# Nanobody substitutions against a universal stress protein

A phenylalanine on a short helical stretch is the most distinctive residue of this site on the universal stress protein of Ligilactobacillus ubinensis. The binder is a 115-residue nanobody (VHH). All structures and binding effects described here come from computation, not from experiment.

Target sequence: MYKHILIGIDGSKQAKQAFTIGCSLAEALNAKISLLWVINRDRSMDISFGASEDFYREQAQYARENLQPYIKEATDKKLTVSENVLVGNAKNILADTFPKENGIDLIVIGQTGMNNIEKLVVGSHTSYVIRNSACDVLVVK

Starting nanobody: EVQLVESGGGLVQTGDSLRLSCAASGSDSIIFYMAWFRQAPGKQRELVARVNVRGTAYYADFAKVRFTISRDTAKQTVYLQMSSLRPEDTAVYYCAVLKPDGAYWGQGTQVTVSS

The predicted pose of the binder on its target:
């Protein structure tokens, strides 16, 4: 029985679907939710875009603002929910660091890269989480 | 996959203006930054300007005075208004976008500024 569900958010439609499913599971299982948006830090991105702390701070602020409607929806359903915005290696944080540090027993994430039903593509972050996470993973189409 | 279509390049004279545009389509996630880069012959590609979802812009020092970047979020289109063009502005100009999973690049549009 799942007690703490991690939901990966990145602003995509598939992440919204993952949120909807994750909330339904949390209601049914009386589980708590952690919402996580990882701002990916990549050395080539730092060099190419002239990255600075402002660059990552702006992305993190945007993520927090976009998480607010999700937090409200979950809270309206009387779910225990936390907001988490982190900067770092997105694959490792989603699959390993965050779940271990927070006692996550289910990861719910969207299938990245699918733009229509005929092109079912699993994104690189989703593939990595499936292969490398110690806890169960639910991929939402 | 996101696709980027640049337009607006060409051959112009010193002192002229040009407006570059780049339309992004097919993105399944948020485009946080849209940006213009340029690469002159024999030089490394360099940032010209970037703009976030709110329209806040950052400019390279050489671009601060003569260039203006803007973004139409509804059309997912980024513009670069270039004024008072000089021969040293001659370069291939590349559109780029930053998404949560990384950066994506256009094929580039040539801008040539003659004396």
């Amino acid at each position: 029985m799942y007690k703490h569900i991690l939901i990966g958010i990145d602003g995509s439609k598939q992440a919204k679907q993952a949120f909807t499913i994750g909330c339904s599971l949390a209601e049914a299982l009386n589980a708590k939710i952690s919402l996580l948006w990882v701002i990916n830090r990549d050395r080539s991105m730092d060099i190419s875009f002239g990255a600075s702390e402002d660059f990552y701070r702006e992305q993190a602020q945007y993520a927090r603002e976009n998480l607010q409607p999700y937090i409200k929806e979950a809270t309206d359903k009387k779910l225990t929910v936390s907001e988490n915005v982190l900067v770092g290696n997105a694959k490792n944080i989603l699959a390993d660091t965050f779940p271990k540090e927070n006692g996550i027993d289910l990861i719910v994430i969207g299938q990245t890269g699918m733009n229509n039903i005929e092109k079912l593509v699993v994104g690189s972050h989703t593939s990595y989480v499936i292969r490398n996470s110690a806890c169960d993973v639910l991929v939402v189409k | 996959e996101v696709q980027l279509v640049e337009s607006g390049g060409g051959l112009v004279q010193t002192g002229d203006s040009l407006r570059l545009s780049c339309a992004a389509s097919g993105s399944d996630s948020i485009i946080f930054y849209m940006a213009w880069f340029r690469q002159a012959p024999g030089k490394q590609r360099e940032l010209v300007a970037r703009v976030n979802v709110r329209g806040t812009a950052y400019y390279a020092d050489f671009a601060k005075v003569r260039f203006t970047i803007s973004r139409d979020t509804a059309k997912q289109t980024v513009y670069l208004q270039m004024s008072s063009l000089r021969p040293e502005d001659t370069a291939v100009y590349y559109c780029a976008v930053l998404k949560p999973d990384g950066a994506y690049w256009g094929q580039g549009t040539q801008v040539t500024v003659s004396s």

Numbering runs sequentially along each chain, without an antibody scheme. Each round makes substitutions in the template, the best nanobody so far, and is judged against it. The starting design has no reliable binding pose.

## Round 1: Y33W and K99G

Y33W with K99G outperforms the starting design in silico and becomes the template. A pose emerges in which W33, in CDR1, lies against target F55, E58 and Q59, while G99, in CDR3, makes no lasting contact. The broad indole plausibly suits this helical surface, though removing the long, charged lysine may also help.

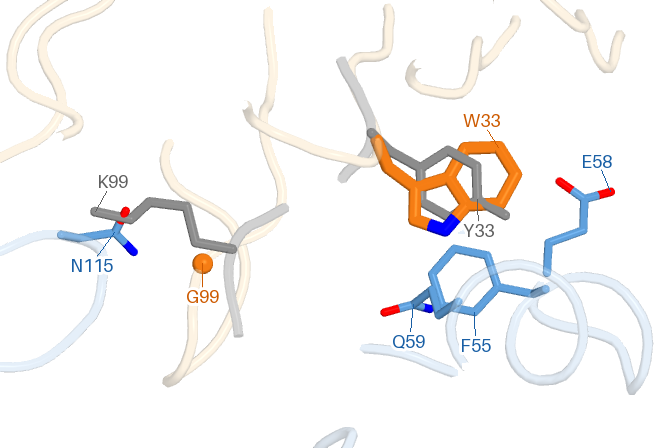
Y33W and K99G near target F55, E58 and Q59, with old side chains gray, new ones orange and target residues blue. Throughout, dashed lines are the polar contacts of just the one model drawn; the text follows the consensus of the predictions, so the two can differ.

## Round 2: F32L and W33L

F32L with W33L is expected to reduce affinity sharply. In the template, F32 rests on target E58, Q59 and Y62, and W33 covers the adjoining patch. With leucines, no reliable pose remains, perhaps because small branched side chains cannot replace flat rings.

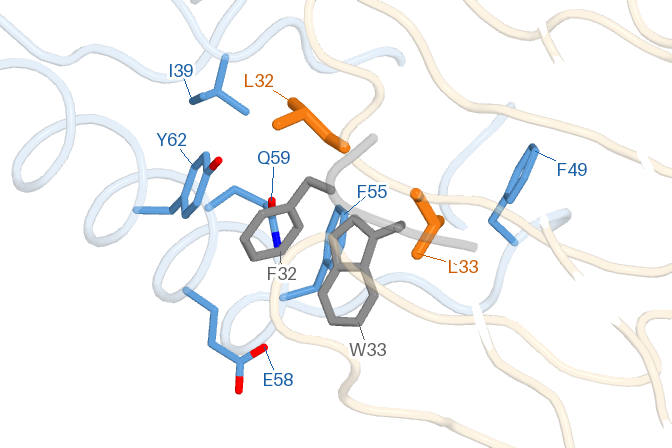
F32L and W33L near target F55, E58, Q59 and Y62.

## Round 3: D28Y and R50Q

The D28Y and R50Q variant underperforms badly in silico. D28 in CDR1 sits against target S12 and I117, and R50 in CDR2 against target F55. The variant cannot be placed with confidence. Tyrosine may crowd the first site, or glutamine may cover the phenylalanine less well than arginine.

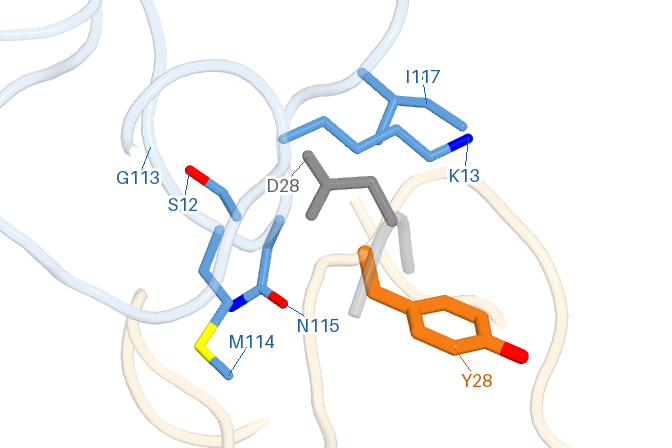
D28Y, laid onto the template's pose, near target S12, K13 and I117.

## Round 4: F32Q and W33L

A large loss of affinity is expected from F32Q with W33L. The rings that cover target F55, E58, Q59 and Y62 are gone, along with any dependable pose. Polar glutamine does not rescue the design, but W33L, shared with round 2, could explain both results.

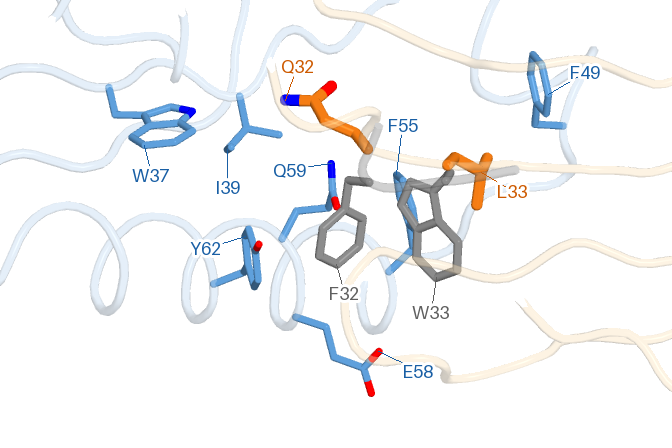
F32Q and W33L near target F55, E58, Q59 and Y62.

## Round 5: W33Y and G55R

W33Y with G55R underperforms the template by a wide margin in silico. W33 contacts target F55, E58 and Q59, binder G55 has no steady partner, and the variant has no settled pose. Tyrosine may be too small, or arginine may disturb a CDR2 turn suited to glycine.

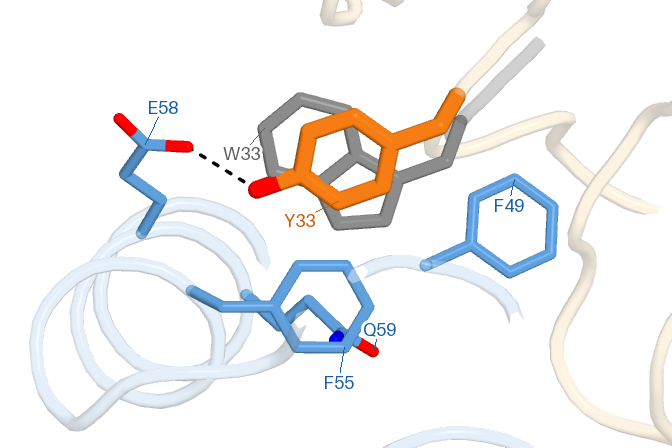
W33Y near target F55, E58 and Q59.

## Round 6: D101N and A103H

D101N and A103H, both in CDR3, are together expected to reduce affinity. D101 hydrogen-bonds to target S124, whereas N101 leans on target H125. H103, like the alanine, touches target F49. Binder P100 gains contact with target D10, but F32, W33 and Y58 each lose a contact with target E58 or Q59, a plausible source of the cost.

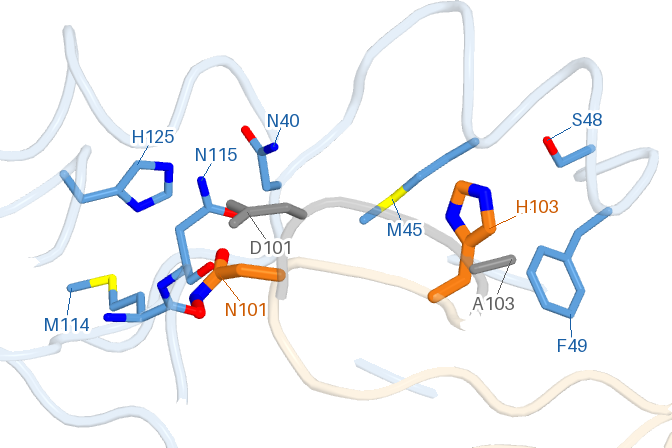
D101N and A103H near target F49 and H125, with the old binder laid onto the new pose.

## Round 7: F32L and D101S

In silico, F32L with D101S underperforms severely. The F32 ring on target E58, Q59 and Y62 and the D101 carboxylate bonded to target S124 are both removed, and the pose becomes uncertain. With W33 intact this time, the result hints that F32 matters too, although D101S may contribute.

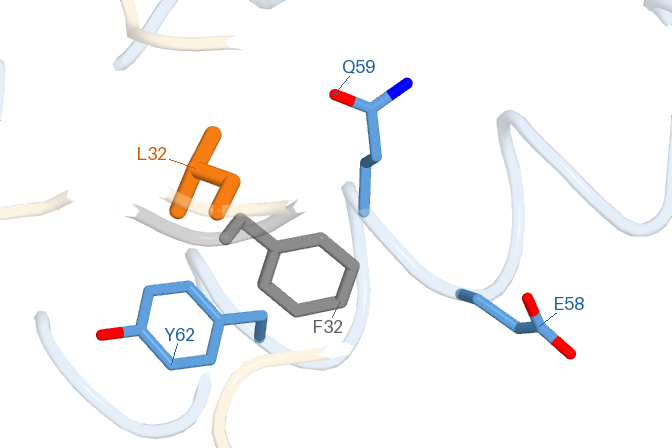
F32L near target E58, Q59 and Y62.

## Round 8: D28L and Y58Q

Affinity is expected to fall steeply with D28L and Y58Q. D28 lies against target S12 and I117, while binder Y58, in CDR2, both packs against and hydrogen-bonds to target E58. No trustworthy pose survives. Leucine may suit the partly polar loop poorly, and glutamine lacks tyrosine's reach and ring.

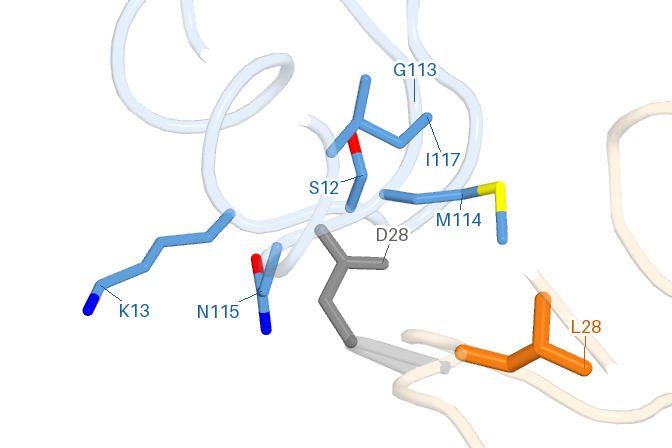
D28L near target S12, K13 and I117.

## Round 9: I30T and A103G

I30T with A103G outperforms the template in silico, and both substitutions carry forward. I30, in CDR1, only grazes target Y62 and M114. In a shifted pose, T30 hydrogen-bonds to the backbone of target D10, including through its own backbone, and packs against target W37 and Y62. Threonine's hydroxyl and methyl seem well matched to this mixed surface.

G103 gives up alanine's contact with target F49 and just brushes target D42 and M45. Binder S29 now bonds to target D10 and W33 reaches target F49, while Y58 stops packing on target E58 and P100 loses a backbone bond to target N40. Either substitution could drive the shift.

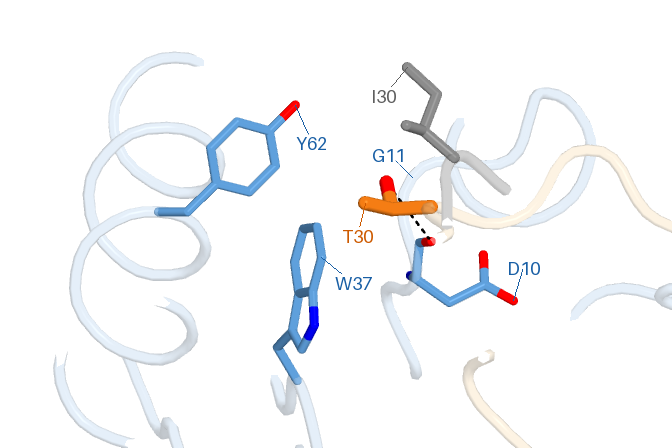
I30T near target D10, W37 and Y62, with the old binder laid onto the new pose.

## Round 10: R50Y and R54M

R50Y with R54M is expected to reduce affinity greatly. In CDR2, R50 lies against target F49 and F55, and R54 forms a salt bridge with target E65. The variant has no reliable pose. Methionine cannot pair with the glutamate, and rigid tyrosine may fit less well than flexible arginine.

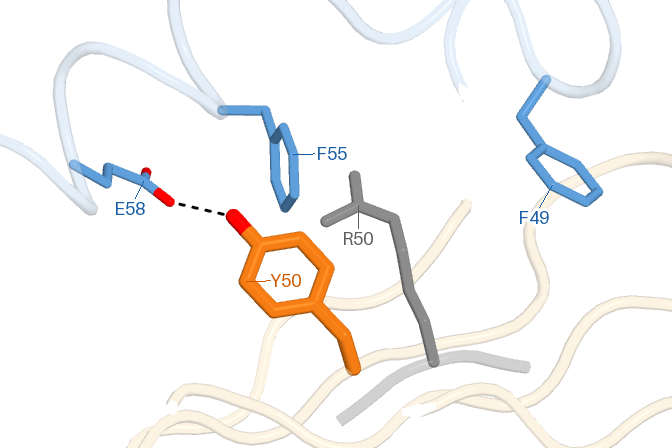
R50Y near target F49, F55 and E58.

## Round 11: W33Y and R54G

Combining W33Y and R54G gives a design that underperforms heavily in silico. It shrinks the ring covering target F49, F55, E58 and Q59 and removes the charge facing target E65. Either change could explain why no clear pose remains.

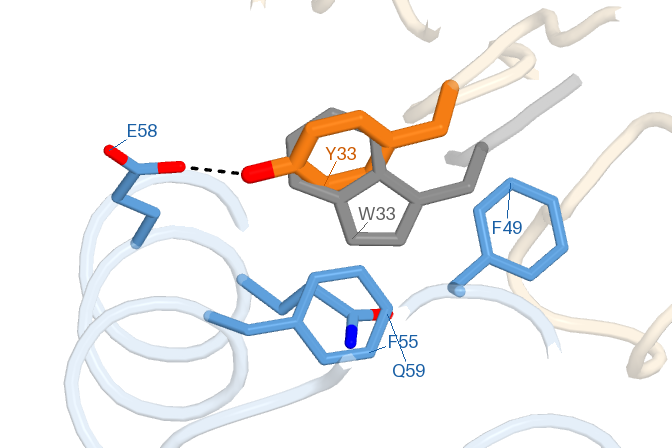
W33Y near target F49, F55, E58 and Q59.

## Round 12: P100Y and G102T

P100Y with G102T underperforms in silico. The original CDR3 residues only skim the target, P100 at N40, A90 and H125, and G102 at N40. Y100 packs against target D10 and M114, and T102 hydrogen-bonds to target D42. However, binder T30 loses a bond to the target D10 backbone and its contact with target W37, so the added bulk may unseat CDR1.

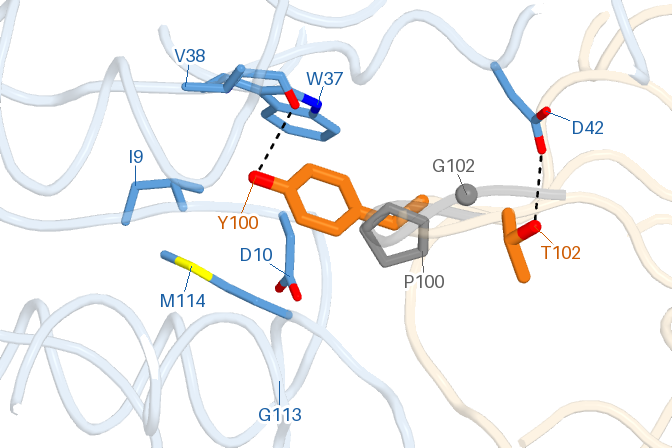
P100Y and G102T near target D10, W37, D42 and M114.

## Round 13: G26S and Y58H

Much weaker affinity is expected for G26S with Y58H. G26, in CDR1, lightly touches target N115 and N116, and Y58 hydrogen-bonds to target E58. Neither replacement keeps a steady contact. The pose moves, breaking D28's contacts with target S12 and K13 and S29's bond to target D10. Histidine may be too short, or CDR1 may need glycine's flexibility.

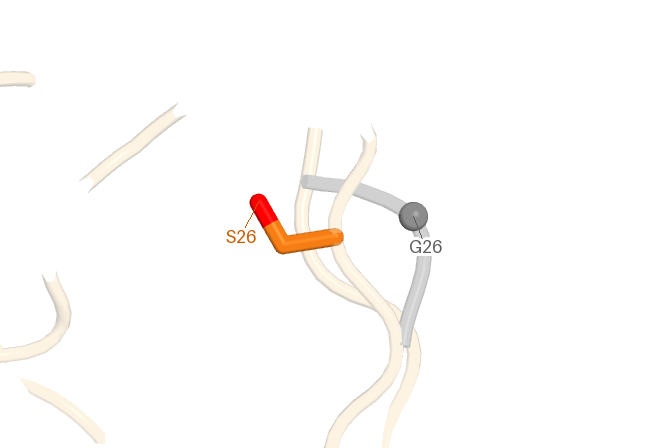
G26S with the old binder laid onto the new pose and no target residue close enough to draw.

## Round 14: G26M and S27T

G26M with S27T markedly underperforms in silico. G26's light touch on target N115 and N116 disappears, as does S27's backbone hydrogen bond to target N115. D28 gains packing on target K13, but S29 and T30 lose contacts with target D10. Larger side chains here probably distort CDR1.

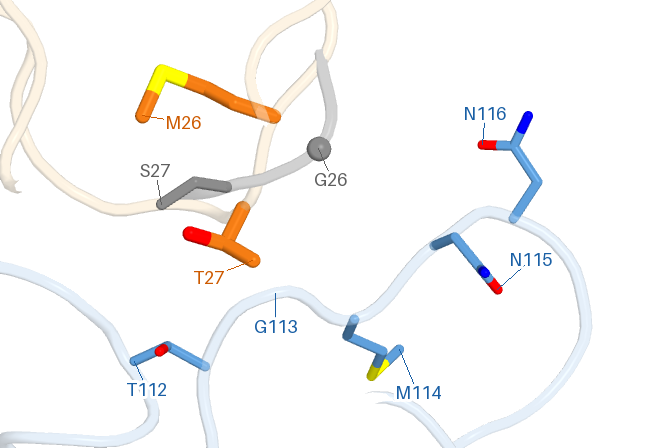
G26M and S27T near target M114, N115 and N116.

## Round 15: R54S and Y104S

R54S and Y104S together are expected to reduce affinity substantially. The serines keep neither R54's salt bridge with target E65 nor the faint contact of CDR3's Y104 with target M45. The pose shifts, bringing binder W105 onto target F49 but costing CDR1 contacts with target D10 and K13. Every R54 replacement fares badly, which points to the salt bridge, though none is tested alone.

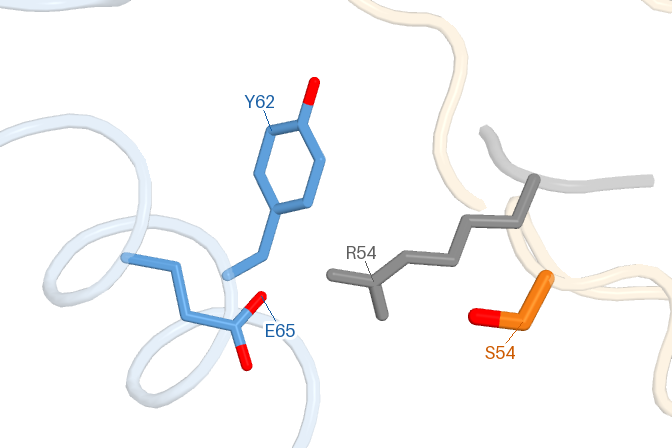
R54S near target Y62 and E65.

## Round 16: V53I and D101I

V53I with D101I is expected to enhance affinity and becomes the template. In CDR2, I53 packs on target Y62 as valine does, perhaps more fully. I101 gives up aspartate's bond to target S124 and its packing on target H125, only brushing H125 and target D10. Binder E1 takes over the S124 bond, while S29 and P100 gain contacts with target D10. Removing a negative charge near D10 may help, although D101N and D101S, with other partners, bring no gain.

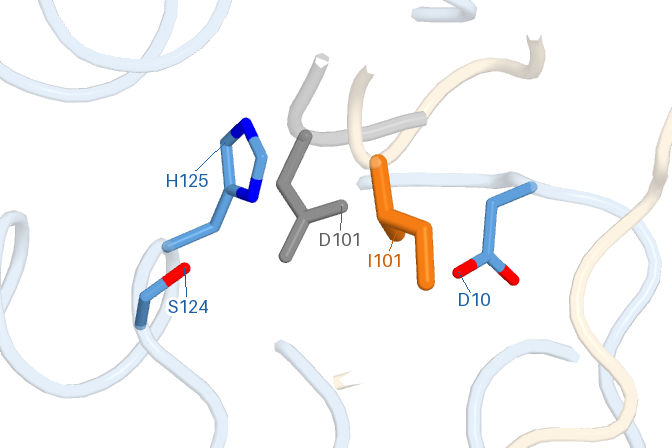
D101I near target D10, S124 and H125.

## What the target wants

The best design overall carries I30T, Y33W, V53I, K99G, D101I and A103G. It far outperforms the start in silico and has a confidently predicted interface.

Final nanobody: EVQLVESGGGLVQTGDSLRLSCAASGSDSTIFWMAWFRQAPGKQRELVARVNIRGTAYYADFAKVRFTISRDTAKQTVYLQMSSLRPEDTAVYYCAVLGPIGGYWGQGTQVTVSS

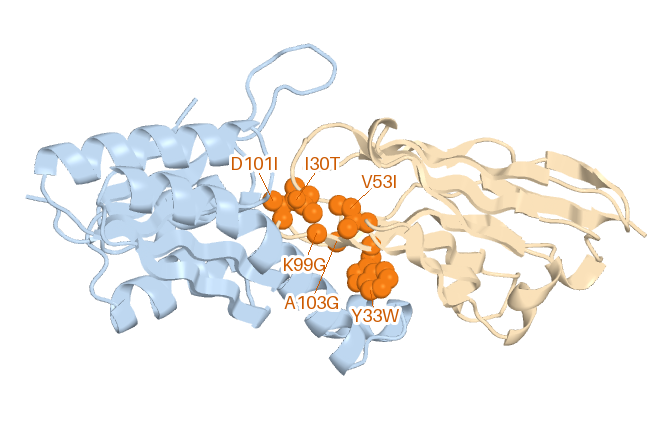
The final complex, with the target pale blue, the binder pale orange and side chains that differ from the start as orange spheres.

The predictions favor large aromatic rings at binder positions 32 and 33, covering target F49, F55, E58, Q59 and Y62. Target F49 is further enclosed by binder A35, F37, R50, A96 and L98. In CDR2, they favor a branched hydrophobic residue at 53 against target Y62, arginine at 54 for target E65, and tyrosine at 58, which joins N52 in bonding to target E58.

The target's loop from D10 toward K13 appears to want small polar partners: binder D28, S29 and T30. In CDR3, the favored design has glycines at 99, 102 and 103, P100 against target D10 and W37, and isoleucine at 101.

Since substitutions come in pairs, these preferences are inferences. The predictions argue against shrinking the CDR1 rings, replacing the CDR2 arginines, enlarging binder positions 26 to 28, or adding CDR3 bulk that wins local contacts at CDR1's expense.